The starting design was a three-helix minibinder of 91 residues, set against a Plectin/eS10 N-terminal domain-containing protein from Pleistophoridae.

Target sequence: MKLTREEMLTIKKYFFREGVCLVEEKSGQIHSELEINDKEVMKFMISLVSKGFARKQFVWRHAYFFITDDGIDALKKDLALDENEMPTTHLESNLNVGYAVEHEEKLV

Starting design: SEEEELEEEIRRLIRQVIRLAREIKRMLRRRRRRGRDNERDRWIRYKLRAILLHLKRIKRRRDEDKEEIKERLKELLKLAEEVKEEAEESQ

Folding the sequences together gives this model.
Amino acid sequence: MKLTREEMLTIKKYFFREGVCLVEEKSGQIHSELEINDKEVMKFMISLVSKGFARKQFVWRHAYFFITDDGIDALKKDLALDENEMPTTHLESNLNVGYAVEHEEKLV
Amino acid sequence: SEEEELEEEIRRLIRQVIRLAREIKRMLRRRRRRGRDNERDRWIRYKLRAILLHLKRIKRRRDEDKEEIKERLKELLKLAEEVKEEAEESQ
């Protein structure tokens, strides 16, 4: 039920690395990228929004959470990251649209 | 058949989302090369990343009801169109 320290660390690392976190509303399922209960991920991400470390956007049945500049600074400190580290999404290489095309045929 | 038509519609929607994602990425790449990358472009990149993650999640749920998959893709396409408009306004 409650997040463990290891699970919280997993969410923090993922959110900093991706810059975004997508959580399905009211699913009760396991988060597909984090493998942590969606309800617990949602609670954690909402707490980050309250602290100003994330911004929430609702998109049909999903909450999109986006890291803020304050969140980048806070998570760097919390995770003991190098001051020069930034979310990998700041790099265009993480926007690999070609990979998405190559998997299109598997949607039958 | 109706099943074949539904599957074709799903593939068409996926291609449309991917096409928009490519257009958005090209616009962002041009602006970065011109030294115009700014805070608005950063938010567009985040939204584009979210669209791609959502599309990947939809693809992984291929056992899900195909009518629901179609509806999810329509909403994702709407978001991608909005993000493209944001990227065009930044030109």

Nothing was measured in the laboratory: the structures and all effects on binding are predictions.

The binder's second helix lay across the target's strands, covering Val20, Leu22, Tyr64 and Phe66. Its third helix met the target around Val59 and Trp60, while its first ran alongside the target's C-terminal stretch.

## Round 1: positions 49 and 71

Arg49→Glu/Glu71→Lys weakened the modelled interaction. In helix 2, Arg49 had formed a salt bridge with the target's Glu18. Glutamate touched target Val20 and hydrogen-bonded to Thr89, but put a negative charge beside Glu18. In helix 3, Lys71 kept the contact with target Trp60. Repulsion is a plausible cause, though the replacements were not separated.

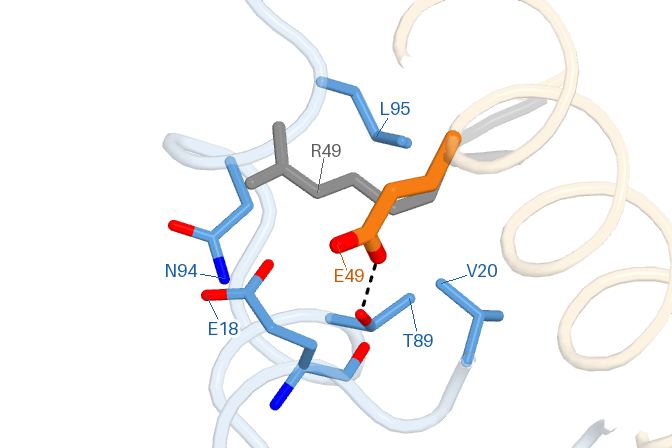
Arg49→Glu, with the old side chain gray, the new one orange and target residues including Glu18, Val20 and Thr89 blue. In every panel, a dashed line is a polar contact in that particular model; the text goes by what most predictions agree on, which may be fewer bonds.

## Round 2: positions 48, 62 and 75

With Leu48→Phe/Arg62→Val/Glu75→Asp, the modelled interaction got weaker. Phe48 only grazed the target's Leu95, where leucine had rested, while Val62 in the loop settled against target Leu107. The shorter Asp75 still reached the target's Trp60, but binder Arg72 lost touch with that ring. No single replacement can be blamed.

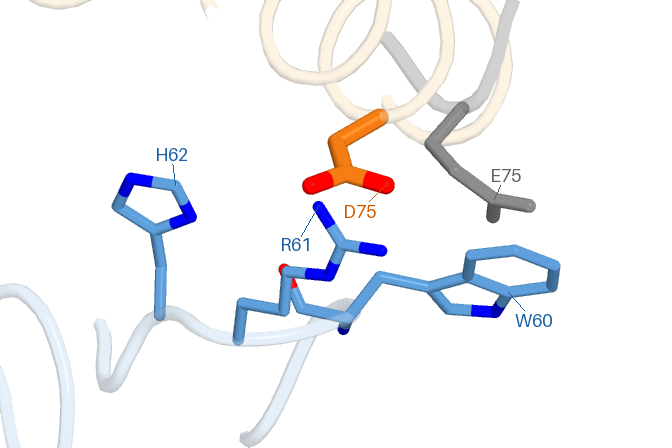
Glu75→Asp beside the target's Trp60, Arg61 and His62.

## Round 3: positions 7, 46 and 79

Glu7→Arg/Tyr46→Ile/Leu79→Asp made the modelled interaction far weaker, and the binder could no longer be placed reliably. Glu7 had been peripheral, but Tyr46 had covered a target patch including Gly19, Val20 and Phe66, and Leu79 had lain against target Val59 and Tyr64. Shrinking one hydrophobic contact while putting a charge into another probably undermined the interface.

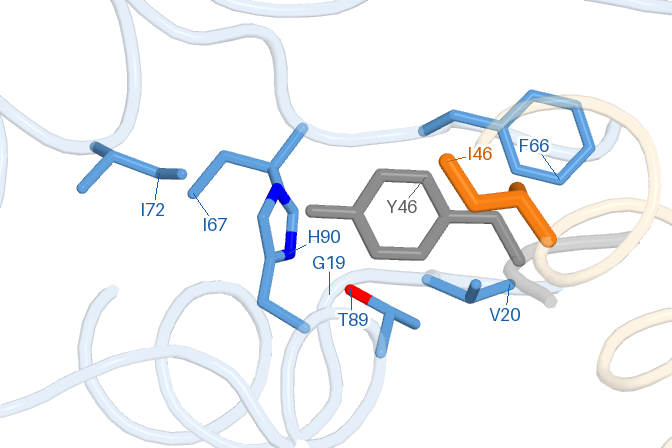
Tyr46→Ile among target residues including Gly19, Val20, Phe66 and His90.

## Round 4: positions 25, 42 and 62

The modelled interaction was about the same after Lys25→Leu/Arg42→Gln/Arg62→Lys, so the starting sequence remained the working design. Leu25 stayed against the target's Leu95 without lysine's hydrogen bond to its backbone. Gln42 gave up a salt bridge to target Asp69, and Lys62 made no lasting contact. Neither lost polar link appeared essential.

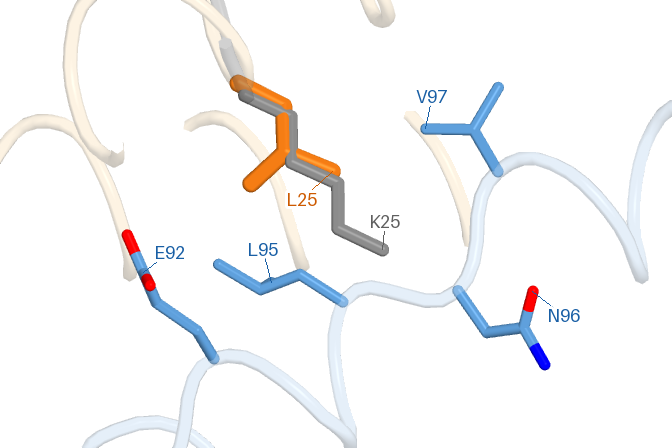
Lys25→Leu near the target's Glu92, Leu95, Asn96 and Val97.

## Round 5: positions 46 and 59

Tyr46→Leu/Lys59→Ile strengthened the modelled interaction, and both replacements entered the working design. Leu46 kept the target's Gly19, Val20 and Phe66 but let go of Ile67, Thr89 and His90, including the hydrogen bond to that histidine. Ile59 stayed against target His103 and Leu107, losing Glu104 and a hydrogen bond to the Ala100 backbone. Leucine may fit the nonpolar patch more comfortably than tyrosine, but the contacts alone do not explain the gain or assign it to either replacement.

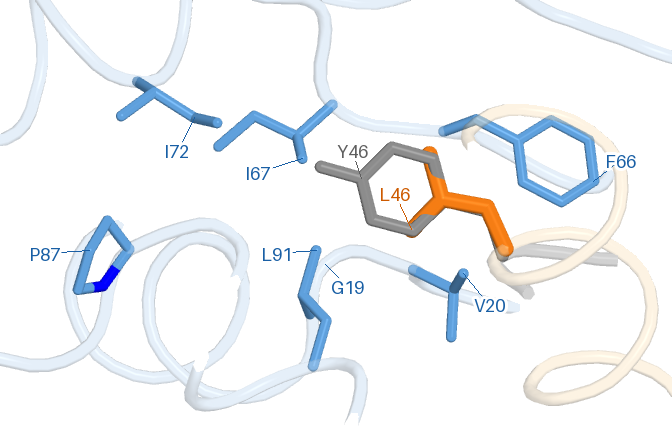
Tyr46→Leu with target residues including Gly19, Val20, Phe66 and Ile67.

## Round 6: positions 52, 54 and 68

A much weaker modelled interaction followed Leu52→Phe/His54→Gly/Glu68→Ala. His54 had nestled among the target's Leu22, His62 and Tyr64, hydrogen-bonding to the tyrosine, and glycine left that site nearly empty. Ala68 lost the salt bridge to target Arg61, while position 52 shifted from target Val97 to Leu95. Trading a well-seated ring for glycine, which also tends to destabilize helices, is a likely contributor, though it was not tried alone.

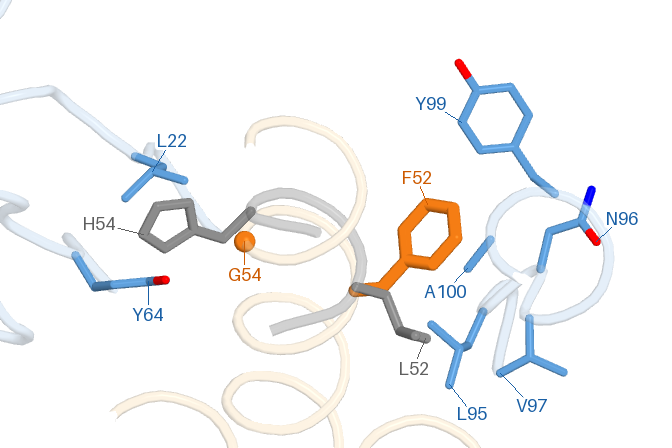
His54→Gly and Leu52→Phe with target residues including Leu22, Tyr64, Leu95 and Val97.

## Round 7: position 46

On its own, Leu46→Thr left the modelled interaction far weaker. Threonine touched the target's Phe66 and Thr89 but no longer reached Gly19 or Val20, and binder Arg49 also came away from Val20. A short, polar side chain branching next to the backbone seems unable to cover this patch as leucine did.

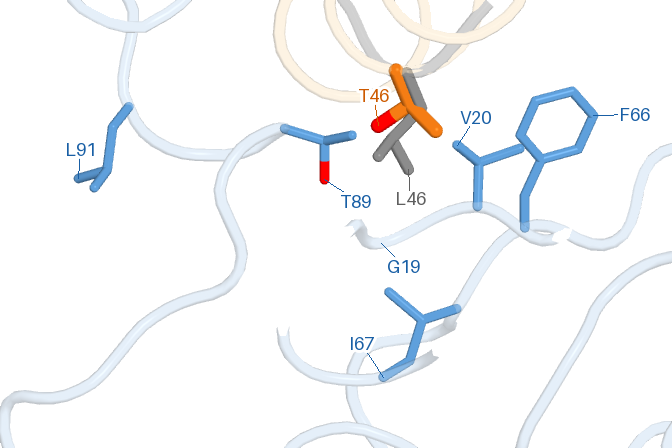
Leu46→Thr facing target residues including Gly19, Val20, Phe66 and Thr89.

## Round 8: position 49

Arg49→Thr made little difference to the modelled interaction and was not kept. Arginine's salt bridge to the target's Glu18 disappeared, along with its hydrogen bonds to the Glu18 and Asn94 backbones, leaving threonine against target Thr89. Either those bonds were worth little, or new ones from binder Arg32 to the backbone of target His90 and Leu91 compensated.

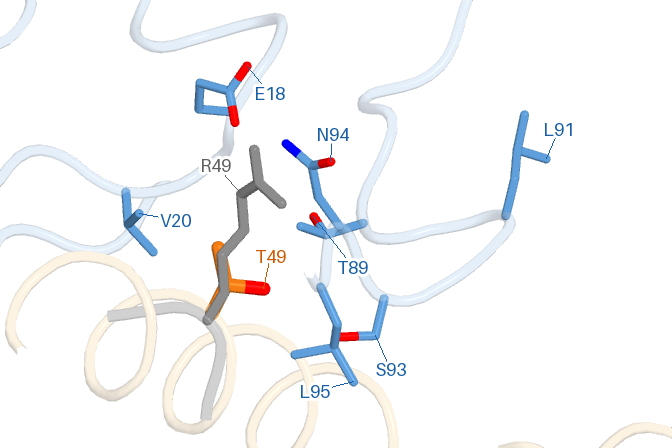
Arg49→Thr amid target residues including Glu18, Val20, Thr89 and Asn94.

## Round 9: positions 45, 50 and 53

The modelled interaction weakened sharply with Arg45→Phe/Ala50→Phe/Leu53→Glu, and no trustworthy arrangement of the complex emerged. Arg45 had only brushed the target's Leu95, but Ala50 had sat against target Tyr64 and Phe66, and Leu53 against target Leu22. There may have been no room for a ring at 50, and a carboxylate at 53 would suit its nonpolar neighbour poorly.

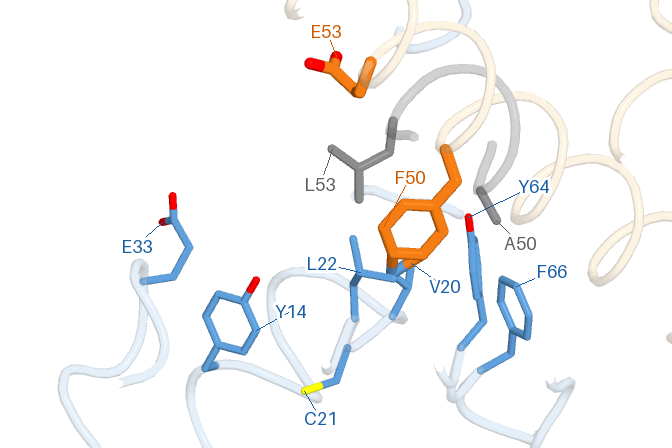
Ala50→Phe and Leu53→Glu with target residues including Leu22, Glu33, Tyr64 and Phe66.

## Round 10: positions 46, 49 and 72

Leu46→Glu/Arg49→Tyr/Arg72→Tyr gave a weaker modelled interaction. Like threonine, Glu46 lost the target's Gly19 and Val20, and binder Trp43 and Lys47 came off target Phe66. Tyr49 and Tyr72 offered hydrogen bonds in place of salt bridges to target Glu18 and Glu24, respectively. Poorer cover of the hydrophobic patch could explain the result, but the tyrosines may have contributed.

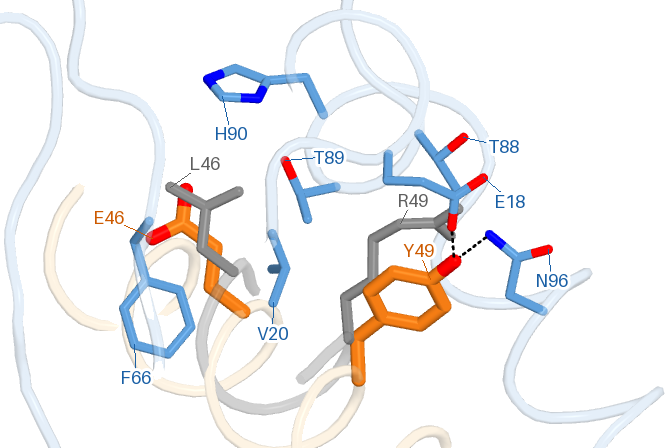
Arg49→Tyr and Leu46→Glu with target residues including Glu18, Val20, Phe66 and Thr89.

## Round 11: position 79

The modelled interaction grew stronger with Leu79→Phe, which joined the working design. This helix 3 position touched the target's Val59 and Tyr64 both before and after. Since the partners were the same, the gain presumably came from fit, with the broad aromatic ring covering their nonpolar surface more fully.

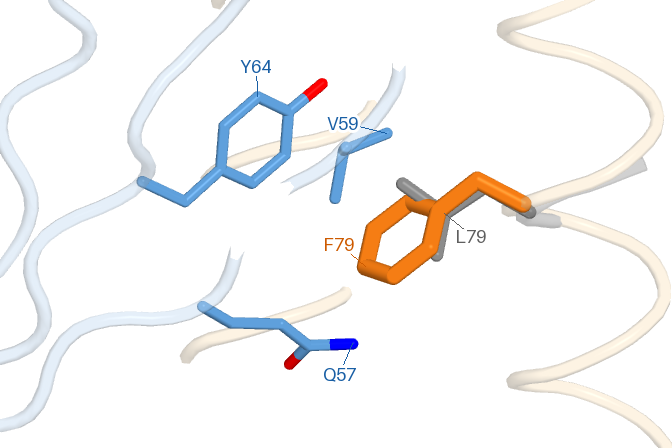
Leu79→Phe against the target's Gln57, Val59 and Tyr64.

## Round 12: position 49

Arg49→Ile left the modelled interaction essentially unchanged, and arginine stayed. Isoleucine preserved the contacts with the target's Val20 and Thr89 while dropping the salt bridge to Glu18. Taken with the threonine result, this suggests that the bridge was dispensable, even if a negative charge here may be unwelcome.

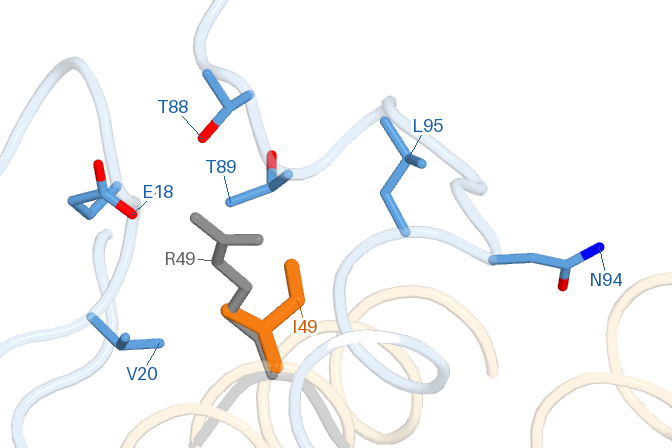
Arg49→Ile near target residues including Glu18, Val20 and Thr89.

## Round 13: positions 22, 63 and 72

Arg22→Glu/Asp63→Asn/Arg72→Asn produced a stronger modelled interaction, and all three were carried forward. Position 22 lost its contact with the target's Val97, and position 63 had no stable partner in either form. Asn72 remained against target Trp60, giving up a salt bridge to target Glu24 but also removing a positive charge from beside the target's Arg61. Binder His54 and Arg57 gained contacts with target Val59 and His62, respectively. Relief of repulsion is an attractive explanation, though Asn72 was not introduced alone.

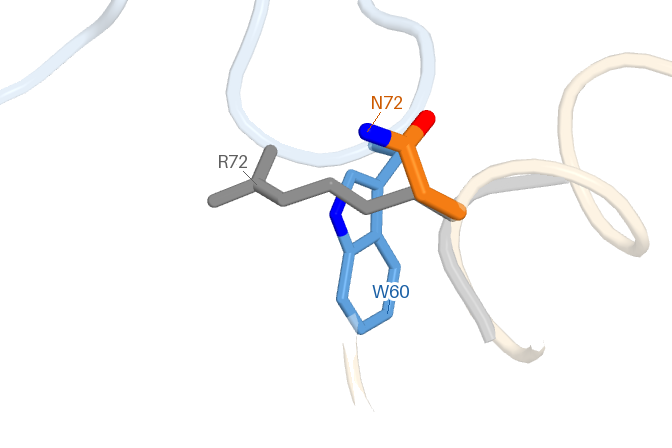
Arg72→Asn beside the target's Trp60, with the old binder laid onto the new pose.

## Round 14: position 18

The modelled interaction held steady with Ile18→Thr, which was not adopted. Isoleucine had no persistent target contact by this stage, whereas threonine reached the target's Val97 and Val101. Extra contact between helix 1 and this C-terminal stretch apparently added little.

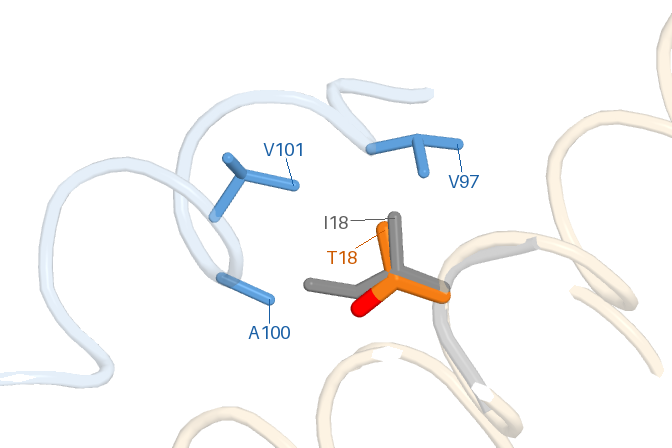
Ile18→Thr near the target's Val97, Ala100 and Val101, with the old binder superposed on the new pose.

## Round 15: position 39

Glu39→Lys had no clear effect on the modelled interaction, so glutamate remained. The replacement, early in helix 2, turned a like-charge pairing with the target's Asp69 into a salt bridge. The contacts do not explain why that brought no gain, although water may have screened the charges.

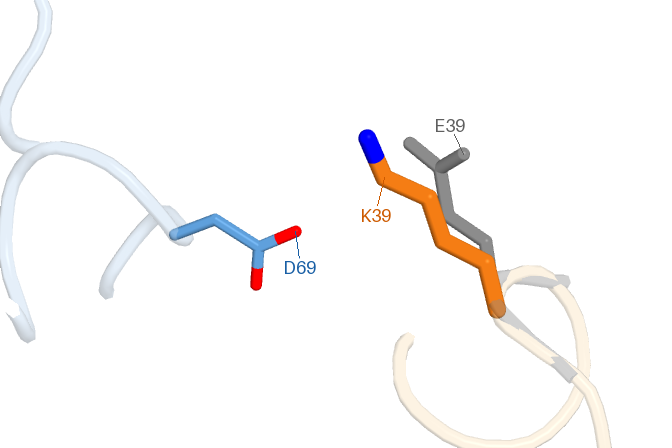
Glu39→Lys opposite the target's Asp69, with the old binder overlaid on the new pose.

## Round 16: position 75

After Glu75→His, the modelled interaction was much as before, and the working design stood. Both side chains leaned on the target's Trp60, and binder Arg49 picked up a contact with target Thr89. An imidazole ring seemed to serve the tryptophan no better than glutamate had.

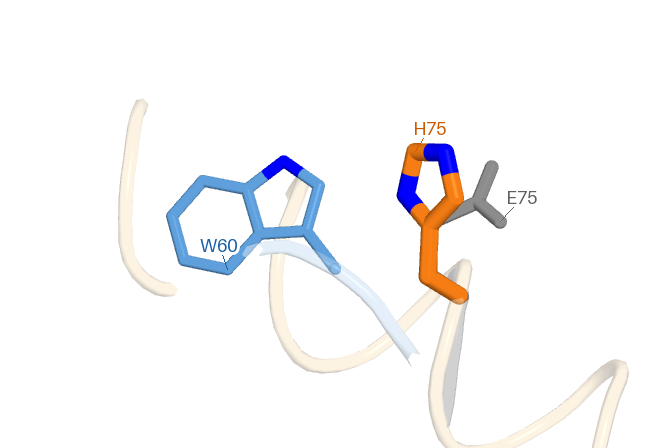
Glu75→His at the target's Trp60, with the old binder aligned to the new pose.

## Round 17: positions 71 and 75

Glu71→Gln/Glu75→His scarcely moved the modelled interaction, and neither replacement was retained. Both positions still lay against the target's Trp60, while binder Arg57 lost its contact with target His62. The negative charges on this part of helix 3 therefore appeared unnecessary.

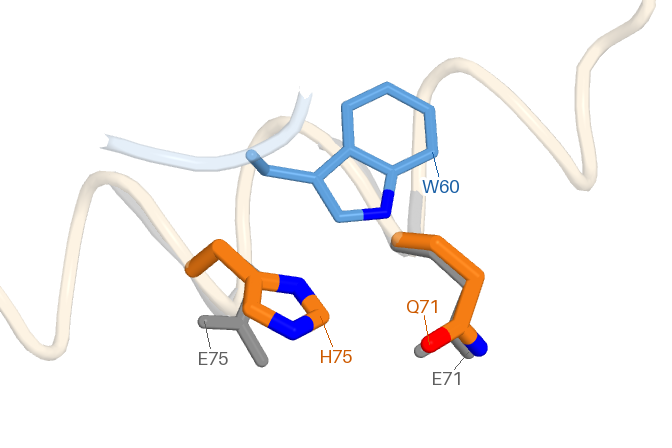
Glu75→His and Glu71→Gln around the target's Trp60, with the old binder laid onto the new pose.

## Round 18: position 72

Asn72→Tyr weakened the modelled interaction, so asparagine was kept. Tyrosine held on to the target's Trp60 and also reached its Arg61, but binder His54 lost target Val59 and binder Arg57 lost target His62. These were the very contacts gained in round 13, which suggests that bulk at 72 may keep helix 2 from settling fully.

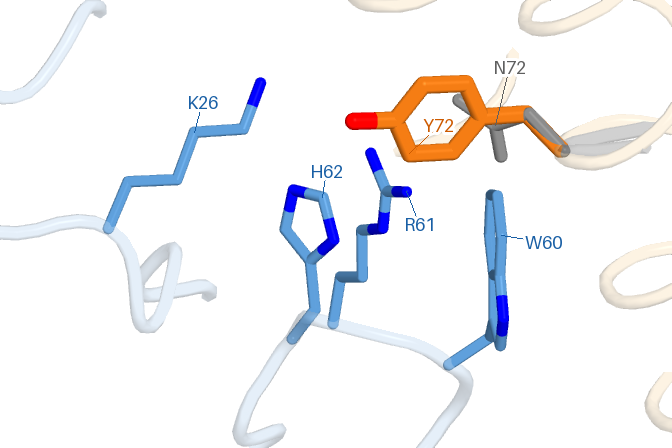
Asn72→Tyr with the target's Lys26, Trp60, Arg61 and His62, the old binder superposed on the new pose.

## The resulting design and what the target wants

The best design was the one from round 13, carrying Arg22→Glu/Tyr46→Leu/Lys59→Ile/Asp63→Asn/Arg72→Asn/Leu79→Phe. Its modelled interaction was far stronger than that of the starting design, and its interface was predicted with confidence.

Final design: SEEEELEEEIRRLIRQVIRLAEEIKRMLRRRRRRGRDNERDRWIRLKLRAILLHLKRIIRRRNEDKEEIKENLKELLKFAEEVKEEAEESQ

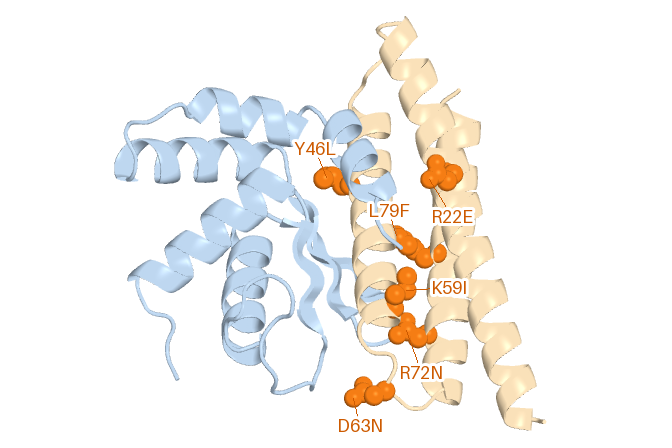
The whole final complex, with the target pale blue, the binder pale orange and side chains that differ from the start as orange spheres.

The predictions favor a binder that fits closely over the nonpolar face of the target's strands. The clearest preferences are for leucine at binder position 46, over target Gly19, Val20 and Phe66, and phenylalanine at 79, over target Val59 and Tyr64. Grouped replacements also point, less directly, to keeping a small Ala50 against target Tyr64 and Phe66, a nonpolar Leu53 against target Leu22, and His54 hydrogen-bonded to target Tyr64. Binder Trp43 and Arg57 flanked this core, on target Phe66 and Glu33 respectively, but were never varied.

Beside the target's Trp60 and Arg61, the predictions favor a compact, neutral asparagine at 72 over tyrosine, while 71 and 75 tolerate glutamine and histidine. They argue against a short polar residue at 46 and, more tentatively, against bulk at 50, glycine at 54 and acids at 46, 49, 53 or 79. Salt bridges to the target's Glu18 and Asp69 made little predicted difference, so the fit of the hydrophobic side chains deserves attention first.